# Fitting a nanobody to a YfiR family protein

One lysine on our target, a YfiR family protein from Catalimonadaceae, does double duty. It forms a salt bridge with an aspartate of the starting nanobody while leaning against the tryptophan next door.

Target: MLVFGFCAHAQSLDDYKQTQDQIHTIYLYNFSRYFVWPSTPQEEFVIGVMGQHSIAEEIKKMAEVKTVAGKPIIVKTYNSPQDVDPSCRIIFIPHENSFWLSEVLAVTRDKPVLVVSSKPGLGKFGSLLNFIAYQGKITFEINEDAIQNRQLKFAQQIKAIGRLL

Starting nanobody: QVQLVESGGGLVQAGDSLRLSCAASGLTFSDRGIGWFRQAPGREREFVASIIDWVIITYGTDSVKGRFAISRDNAKNTMYLQMNSLKPEDTAVYYCAAEKDGLGIFFDVYWGQGTQVTVSS

Computed backbone of the complex, before any changes:
């Protein structure tokens, strides 16, 4: 597990952010593999990013070499919650854009969209998954009730590597 | 049975280079996250570098950044850690690691026995 949250080790801010983006991207790919969306086949697996953010390029790099159930992974950037396409499978909210969480949850309400945030405490505010630092490692909180209310299911691997709320 | 065997450690002077190797049997390096970790006396085991599918991740402190490079040879099922400009602070037991589950986060890991690297002033 890579260390999260340290600028004190003479790491440049840009290097630190790139490492975070890489780790978050690894997790997003795992979520795409180990969550189950209800029915409706789609020709592409859409991962949305709320706002302009460097993670979009890391996700695009992953998408060049990975698929989900044989379907291409498509990255979309949404510049406001009103731009979100509810056919999106995963929406990632970067820490810097955490103020959008409640609106993103509202516009995707009752749709099987896996909302993933990355600011401490957001699991308590309804985010389905929320990245945190725990014991010097990047992990995530799991809001089981919120996930079930969106008719999403997930494999035991997610419980093993995350933290239930 | 899975085996990870490190080699290449030793006693060196500050400024020297070493190349560590890790040969694997019982698993294939190309289908999982692989990496190097180290543990100095009295400290927790820490990440050094990894290869995970589309990305090479190196711990980004000045202490290792630009001095250490991970690579692999899929045909030999072997990975390497090239360590340049070694410093006394690099003194540690170095462990190769391979994921059991392919998740890319080193959650459940096969470990080698470790190889000692000692860097004197």
């Amino acid at each position: 597990m890579l260390v999260f949250g340290f600028c004190a080790h003479a790491q440049s801010l840009d290097d630190y952010k790139q490492t975070q983006d890489q780790i978050h991207t690894i997790y997003l790919y795992n979520f795409s593999r180990y969550f189950v969306w209800p029915s409706t086949p789609q020709e592409e697996f859409v991962i949305g990013v709320m706002g302009q953010h460097s993670i979009a390029e890391e996700i695009k790099k992953m998408a060049e070499v990975k698929t989900v159930a044989g379907k291409p992974i498509i990255v979309k950037t949404y510049n406001s919650p009103q731009d979100v396409d509810p056919s999106c499978r995963i929406i990632f909210i970067p820490h810097e854009n955490s103020f959008w969480l409640s609106e993103v949850l509202a516009v995707t309400r009752d749709k099987p969209v896996l909302v993933v945030s990355s600011k401490p405490g957001l699991g308590k505010f309804g985010s389905l998954l929320n990245f945190i630092a725990y014991q010097g490692k990047i992990t995530f909180e799991i809001n089981e009730d919120a996930i079930q209310n969106r008719q999403l299911k997930f494999a035991q691997q997610i419980k093993a590597i995350g933290r239930l709320l | 049975q899975v085996q990870l065997v490190e080699s290449g450690g030793g006693l060196v002077q500050a400024g020297d280079s070493l190349r560590l190797s890790c040969a694997a049997s019982g698993l294939t390096f190309s289908d999982r996250g692989i990496g190097w970790f180290r543990q100095a006396p009295g400290r927790e085991r820490e990440f050094v570098a990894s290869i995970i599918d589309w990305v090479i991740i190196t711990y980004g402190t000045d202490s290792v950044k630009g001095r250490f490079a991970i690579s692999r040879d899929n045909a030999k099922n072997t990975m390497y850690l090239q360590m340049n400009s070694l410093k006394p602070e690099d003194t540690a037991v170095y462990y190769c690691a391979a994921e059991k589950d392919g998740l890319g986060i080193f959650f459940d890991v096969y470990w080698g026995q470790g190889t000692q690297v000692t860097v004197s002033s």

All structures and binding effects here are computed, not measured. Numbering runs sequentially along each chain, without an antibody scheme.

That lysine is target K66, and its partners are binder D53 and W54 in CDR2. Each mutant is compared with the parent, the best design so far.

## F106L

Q: Should F106L go into the affinity-maturation round?

A: Optional; predicted binding seems unaffected. In CDR3, F106 only grazes target M1, and leucine finds no lasting partner, so there appears to be little to lose. The parent stays.

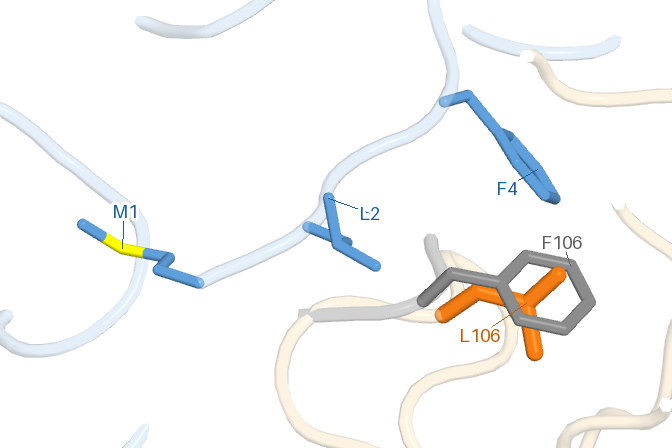
F106L, with the old side chain in gray, the new one in orange and target M1, L2 and F4 in blue. Only one of the repeated predictions is pictured each time, with dashes for its possible hydrogen bonds; some don't hold up in repeat predictions, and the text doesn't count them.

## I57L and F107E

Q: Up, down, or flat: binding after I57L and F107E?

A: Far down, in the prediction. Binder I57 rests on target Q22, and F107 on target A160 and I161, but the mutant cannot be placed reliably. A charge on that nonpolar patch is a plausible cause, though not an isolated one.

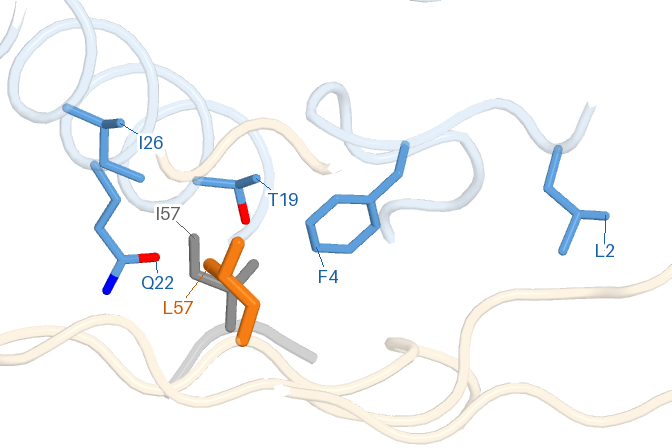
I57L near target F4, Q22 and I26.

## W54I

Q: Is W54I favourable or unfavourable for binding?

A: Strongly unfavourable, as modelled. Binder W54 nestles among target T25, I26, Y29, M62, V65 and K66. Isoleucine probably cannot span the surface that the broad indole ring covers, and no convincing complex emerges.

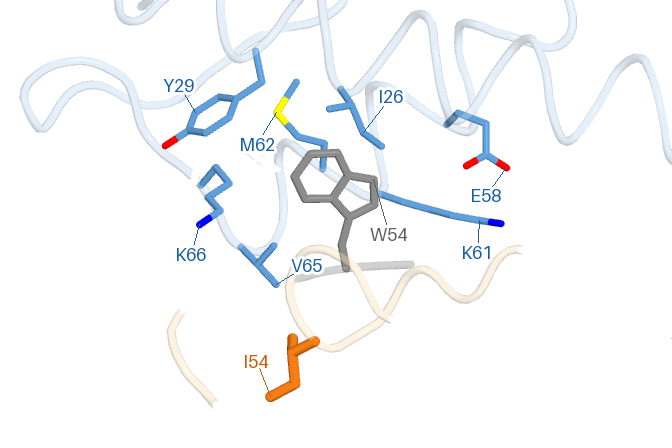
W54I laid onto the parent's pose, near target I26, Y29, M62 and K66.

## I57H, G104A and I105V

Q: Do I57H, G104A and I105V do anything to binding at all?

A: Yes, they are predicted to weaken it greatly. In the parent, I57 meets target Q22, G104 brushes target I26, and I105 lies against target Y27 and I161. The mutant's placement is uncertain. Valine's shorter reach may matter, but any of these changes could be responsible.

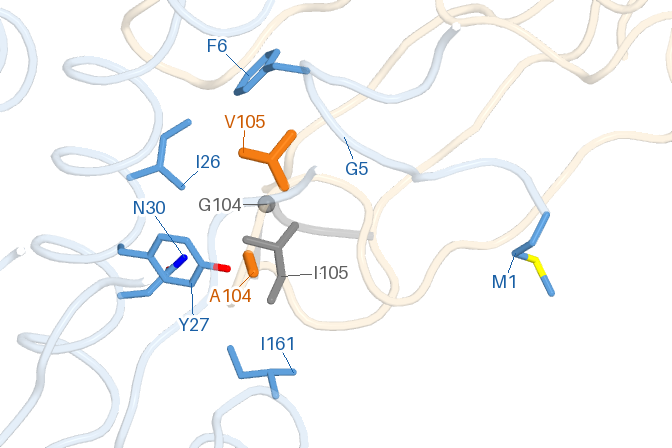
I105V and G104A near target I26, Y27 and I161.

## I52L and I57L

Q: Is binding preserved, improved, or reduced following I52L and I57L?

A: Improved, by prediction. These CDR2 positions keep their respective partners, target I26 and Q22, and L57 also reaches target F4. The nanobody shifts, bringing its F47 and F106 against target F4 and its F107 against target M1. Leucine branches farther from the backbone than isoleucine, which may permit this fit. Both changes enter the new parent.

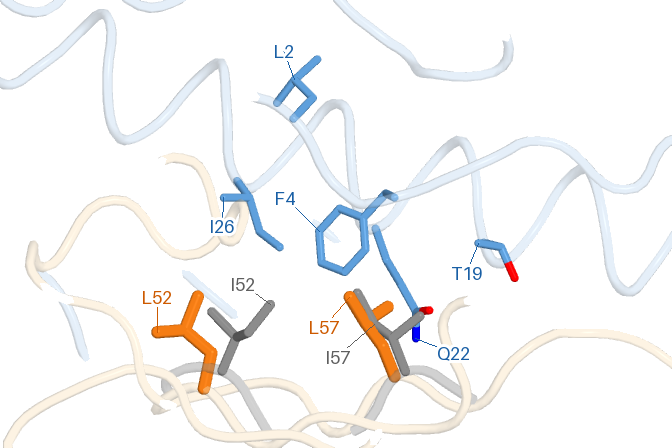
I52L and I57L near target F4, Q22 and I26.

## D108P

Q: Does D108P confer improved recognition of the target?

A: No, predicted recognition worsens. D108 in CDR3 has no stable partner, and proline merely skims target L2. Meanwhile, binder I105 loses target I161, and binder F107 loses target A160. Proline's rigid backbone may pull these neighbours out of position.

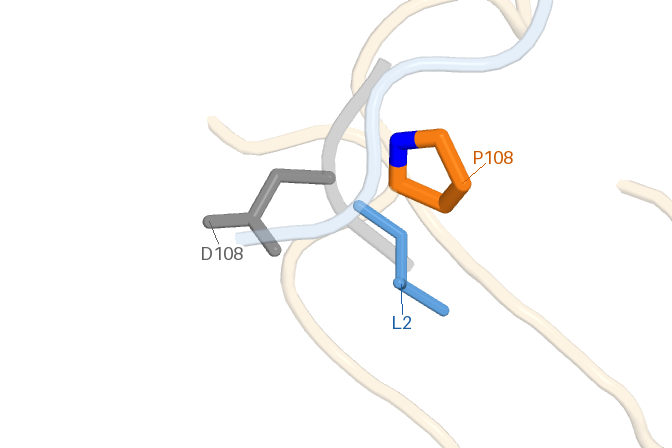
D108P beside target L2.

## K100R, F106L and F107E

Q: Should K100R, F106L and F107E go into affinity maturation?

A: No; they seem to undermine predicted binding severely. Binder K100 has no regular contact, but F106 touches target F4, and F107 touches target M1, A160 and I161. Removing both rings plausibly strips CDR3 of useful packing, although the mutant offers no dependable structure to check.

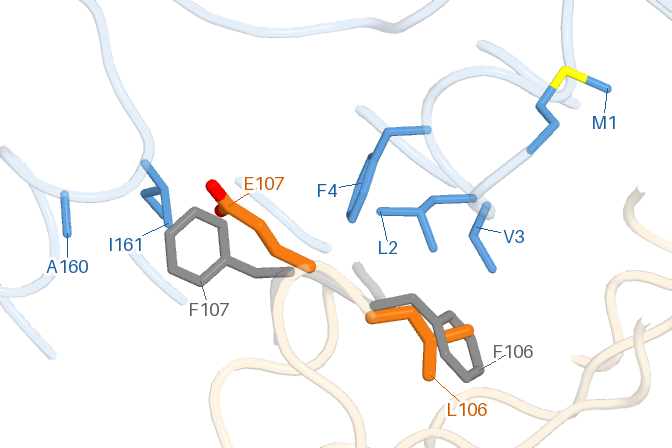
F106L and F107E near target M1, F4, A160 and I161.

## G33A, L52I and I56T

Q: Is binding up, down, or flat after G33A, L52I and I56T?

A: Sharply down, as computed. Binder residue 52 trades target I26 for a faint touch on Q18, residue 56 loses its light contact with target Q22, and CDR1 residue 33 remains unengaged. The nanobody moves, and its F47, F106 and F107 give up their gains on target F4 and M1. Reversing I52L may contribute.

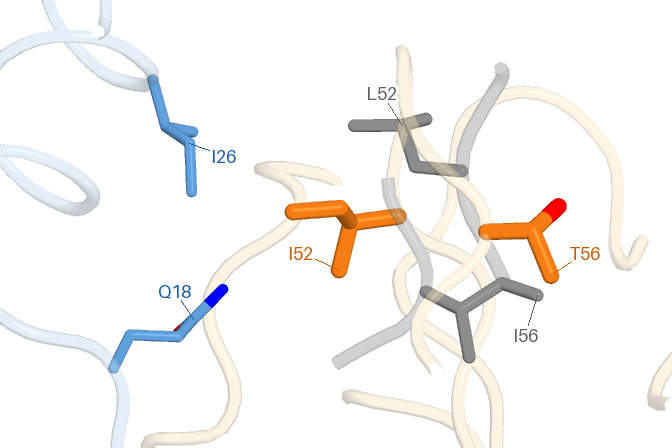
L52I and I56T near target Q18 and I26.

## F106L with L52 and L57 in place

Q: On this parent, is F106L favourable or unfavourable?

A: Highly unfavourable for predicted binding. Binder F106 now lies against target F4, and with leucine the complex becomes uncertain. The same change is neutral in the starting design, so the ring's value seems to depend on the surrounding interface.

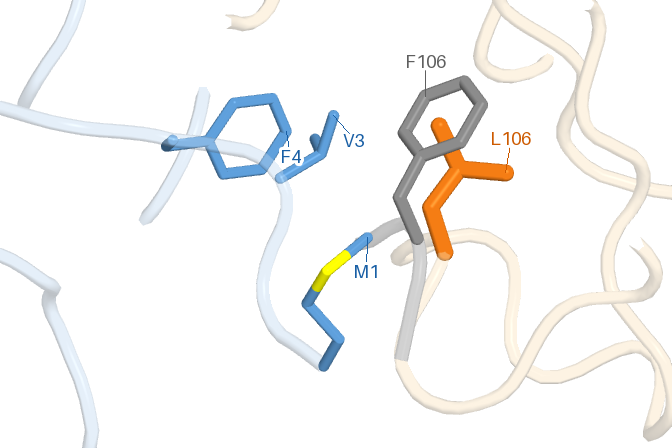
F106L near target M1, V3 and F4.

## S50P and T58N

Q: Do S50P and T58N affect binding at all?

A: Yes, expected binding is much weaker. Neither CDR2 residue consistently touches the target, and the mutant has no trustworthy pose, so contacts do not explain this. Proline might disturb the strand supporting the loop.

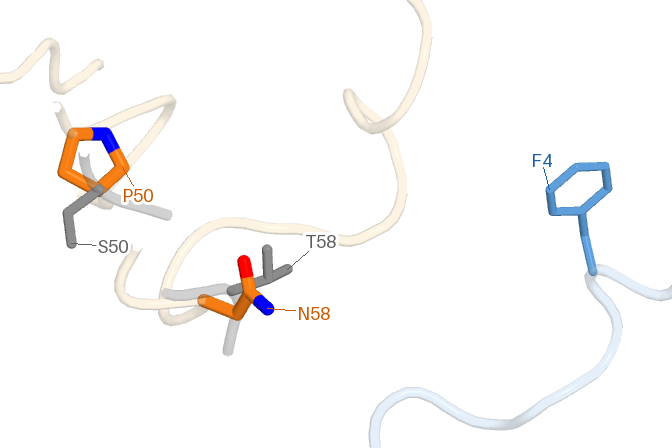
S50P and T58N with target F4.

## L52I and F107Y

Q: Is binding preserved, improved, or reduced following L52I and F107Y?

A: Reduced, in the model. Binder residue 52 again leaves target I26 and just reaches Q18. Y107 abandons target M1, A160 and I161 for K137 and I138, hydrogen bonding to the latter's backbone. In this shifted pose, binder F47, I105 and F106 lose target F4, and the new bond apparently cannot compensate.

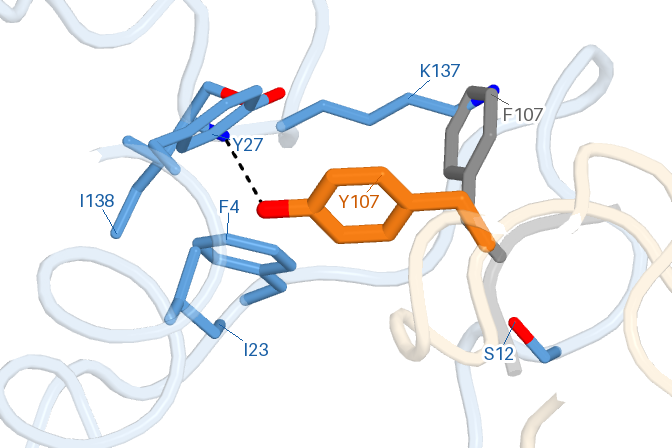
F107Y near target K137 and I138, with the parent laid onto the new pose.

## L57I, T58D and I105F

Q: Do L57I, T58D and I105F improve recognition of the target?

A: No, computed recognition worsens greatly. Binder L57 contacts target F4 and Q22, T58 has no firm partner, and I105 fits among target F4, Y27 and I161. Phenylalanine may crowd that space, but with combined changes and no reliable complex, this is a guess.

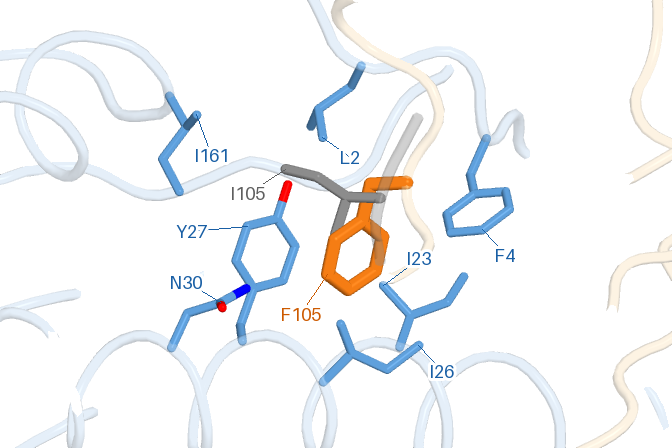
I105F laid onto the parent's pose, near target F4, Y27 and I161.

## G102D

Q: Should G102D go into the affinity-maturation round?

A: Yes; it is predicted to boost binding. G102 in CDR3 hardly reaches target R33. Aspartate makes a salt bridge and a backbone hydrogen bond with that arginine, plus a hydrogen bond to target Y34. These gains appear to outweigh binder I105 losing target F4, and this mutant becomes the parent.

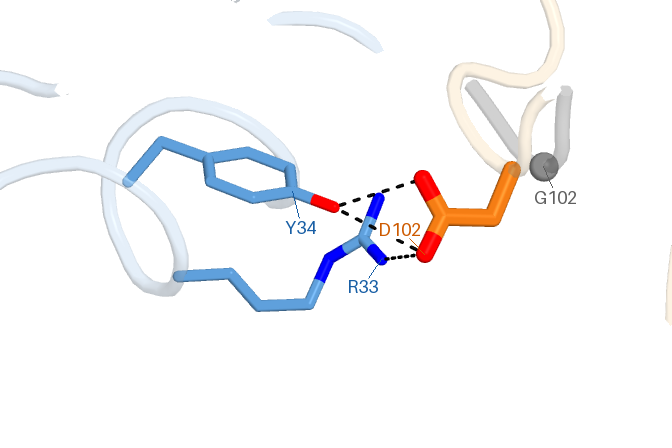
G102D beside target R33 and Y34.

## Y59R and F106L

Q: Up, down, or flat: binding after Y59R and F106L?

A: Steeply down, by prediction. Y59 in CDR2 rests on target F6 and hydrogen bonds to the backbone of target C7, whereas arginine only grazes target H9. L106 scarcely reaches target F4. The binder shifts, gaining contacts with target Q11 and I161, but its D53 and L57 lose packing on target K66 and F4, and its K65 loses a salt bridge to target D15.

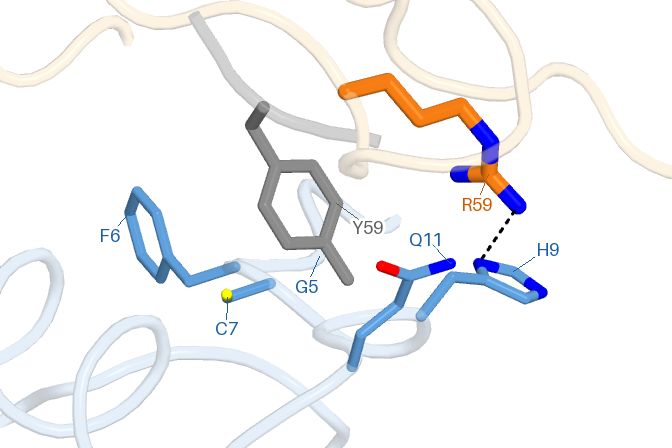
Y59R near target F6, C7 and H9.

## Y59R, G104L and F106L

Q: Are Y59R, G104L and F106L together favourable or unfavourable?

A: Strongly favourable for predicted binding. R59 again gives up target F6 and C7, and L106 only brushes target F4. But where G104 skims target F4 and I26, leucine settles against target Y29. Binder V55, D102 and L103 gain packing on target I26, Y34 and I161 respectively, while L57 leaves target Q22.

Only G104L separates this mutant from the previous one, so it earns the credit in this background, probably by laying a nonpolar side chain against the tyrosine. All three changes carry forward.

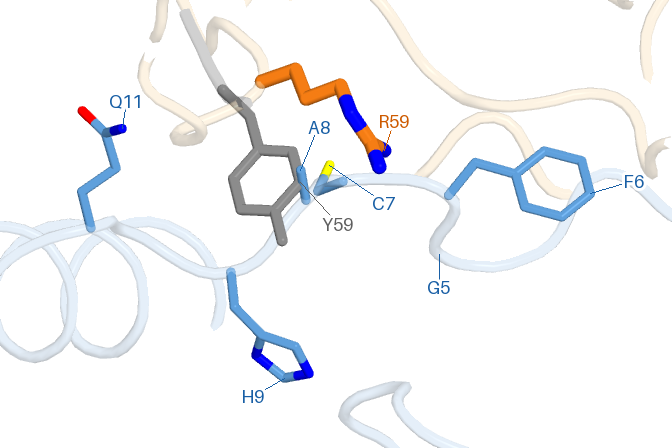
Y59R near target F6, C7, H9 and Q11.

## W54V

Q: Does W54V do anything to binding at all?

A: Yes, it drastically weakens modelled binding. Binder W54 still occupies its site between target Y29, M62 and their neighbours, and valine yields no credible pose. Like isoleucine, it is probably too small.

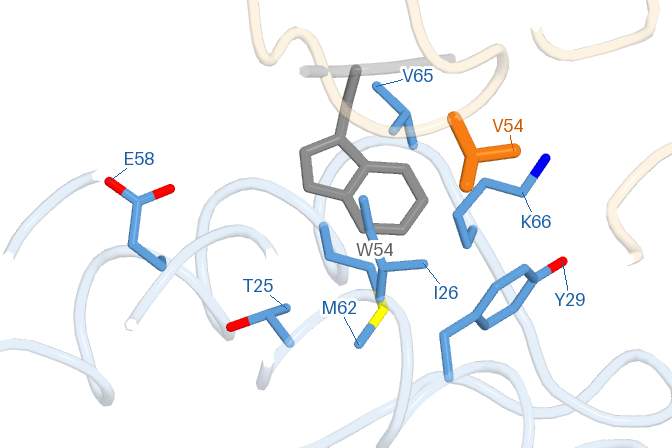
W54V laid onto the parent's pose, near target Y29, M62, V65 and K66.

## L52Y and D102E

Q: Is binding preserved, improved, or reduced following L52Y and D102E?

A: Greatly reduced, as computed. Y52 keeps the contact with target I26, and binder L103 gains target Q157. E102 retains the backbone hydrogen bond to target R33, but loses the salt bridge and its hold on target Y34. Glutamate may be too long here, though the bulky tyrosine could also contribute.

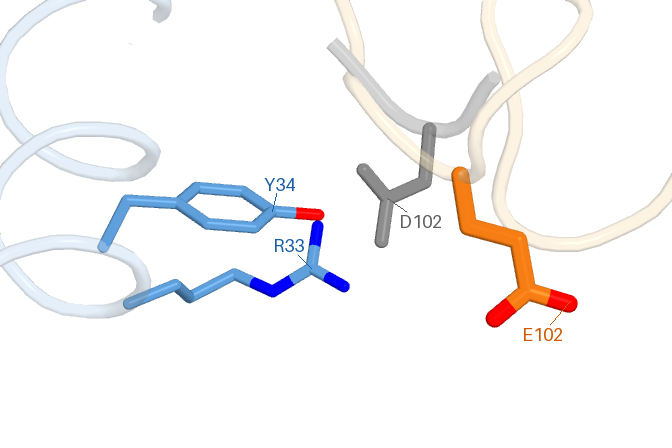
D102E beside target R33 and Y34.

## The design with I52L, I57L, Y59R, G102D, G104L and F106L

The best design overall, predicted to bind far better than the start, is: QVQLVESGGGLVQAGDSLRLSCAASGLTFSDRGIGWFRQAPGREREFVASILDWVILTRGTDSVKGRFAISRDNAKNTMYLQMNSLKPEDTAVYYCAAEKDDLLILFDVYWGQGTQVTVSS

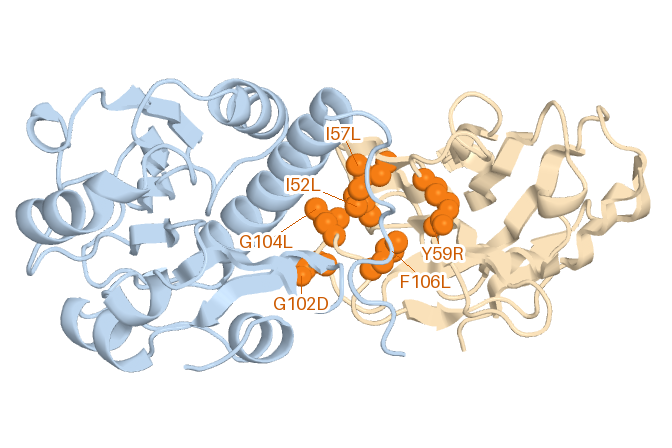
The final complex, with the target pale blue, the binder pale orange and side chains that differ from the start as orange spheres.

## What this target wants

The predictions favour a mostly nonpolar interface supported by salt bridges. In the binder's CDR2, that means tryptophan at 54, leucine at 52 against target I26 (adopted together with leucine at 57), and D53 paired with target K66. In CDR3, they favour aspartate at 102 for target R33 and Y34, leucine at 104 for target Y29, and hydrophobic L103, I105 and F107 around target I161.

They argue against smaller aliphatic residues at binder position 54 and proline at 108. Proline at 50 and glutamate at 102 or 107 also look risky, though each appears only alongside other changes. Binder position 106 depends on context: once its phenylalanine lies against target F4, leucine is tolerated there only in the mutant that also carries G104L.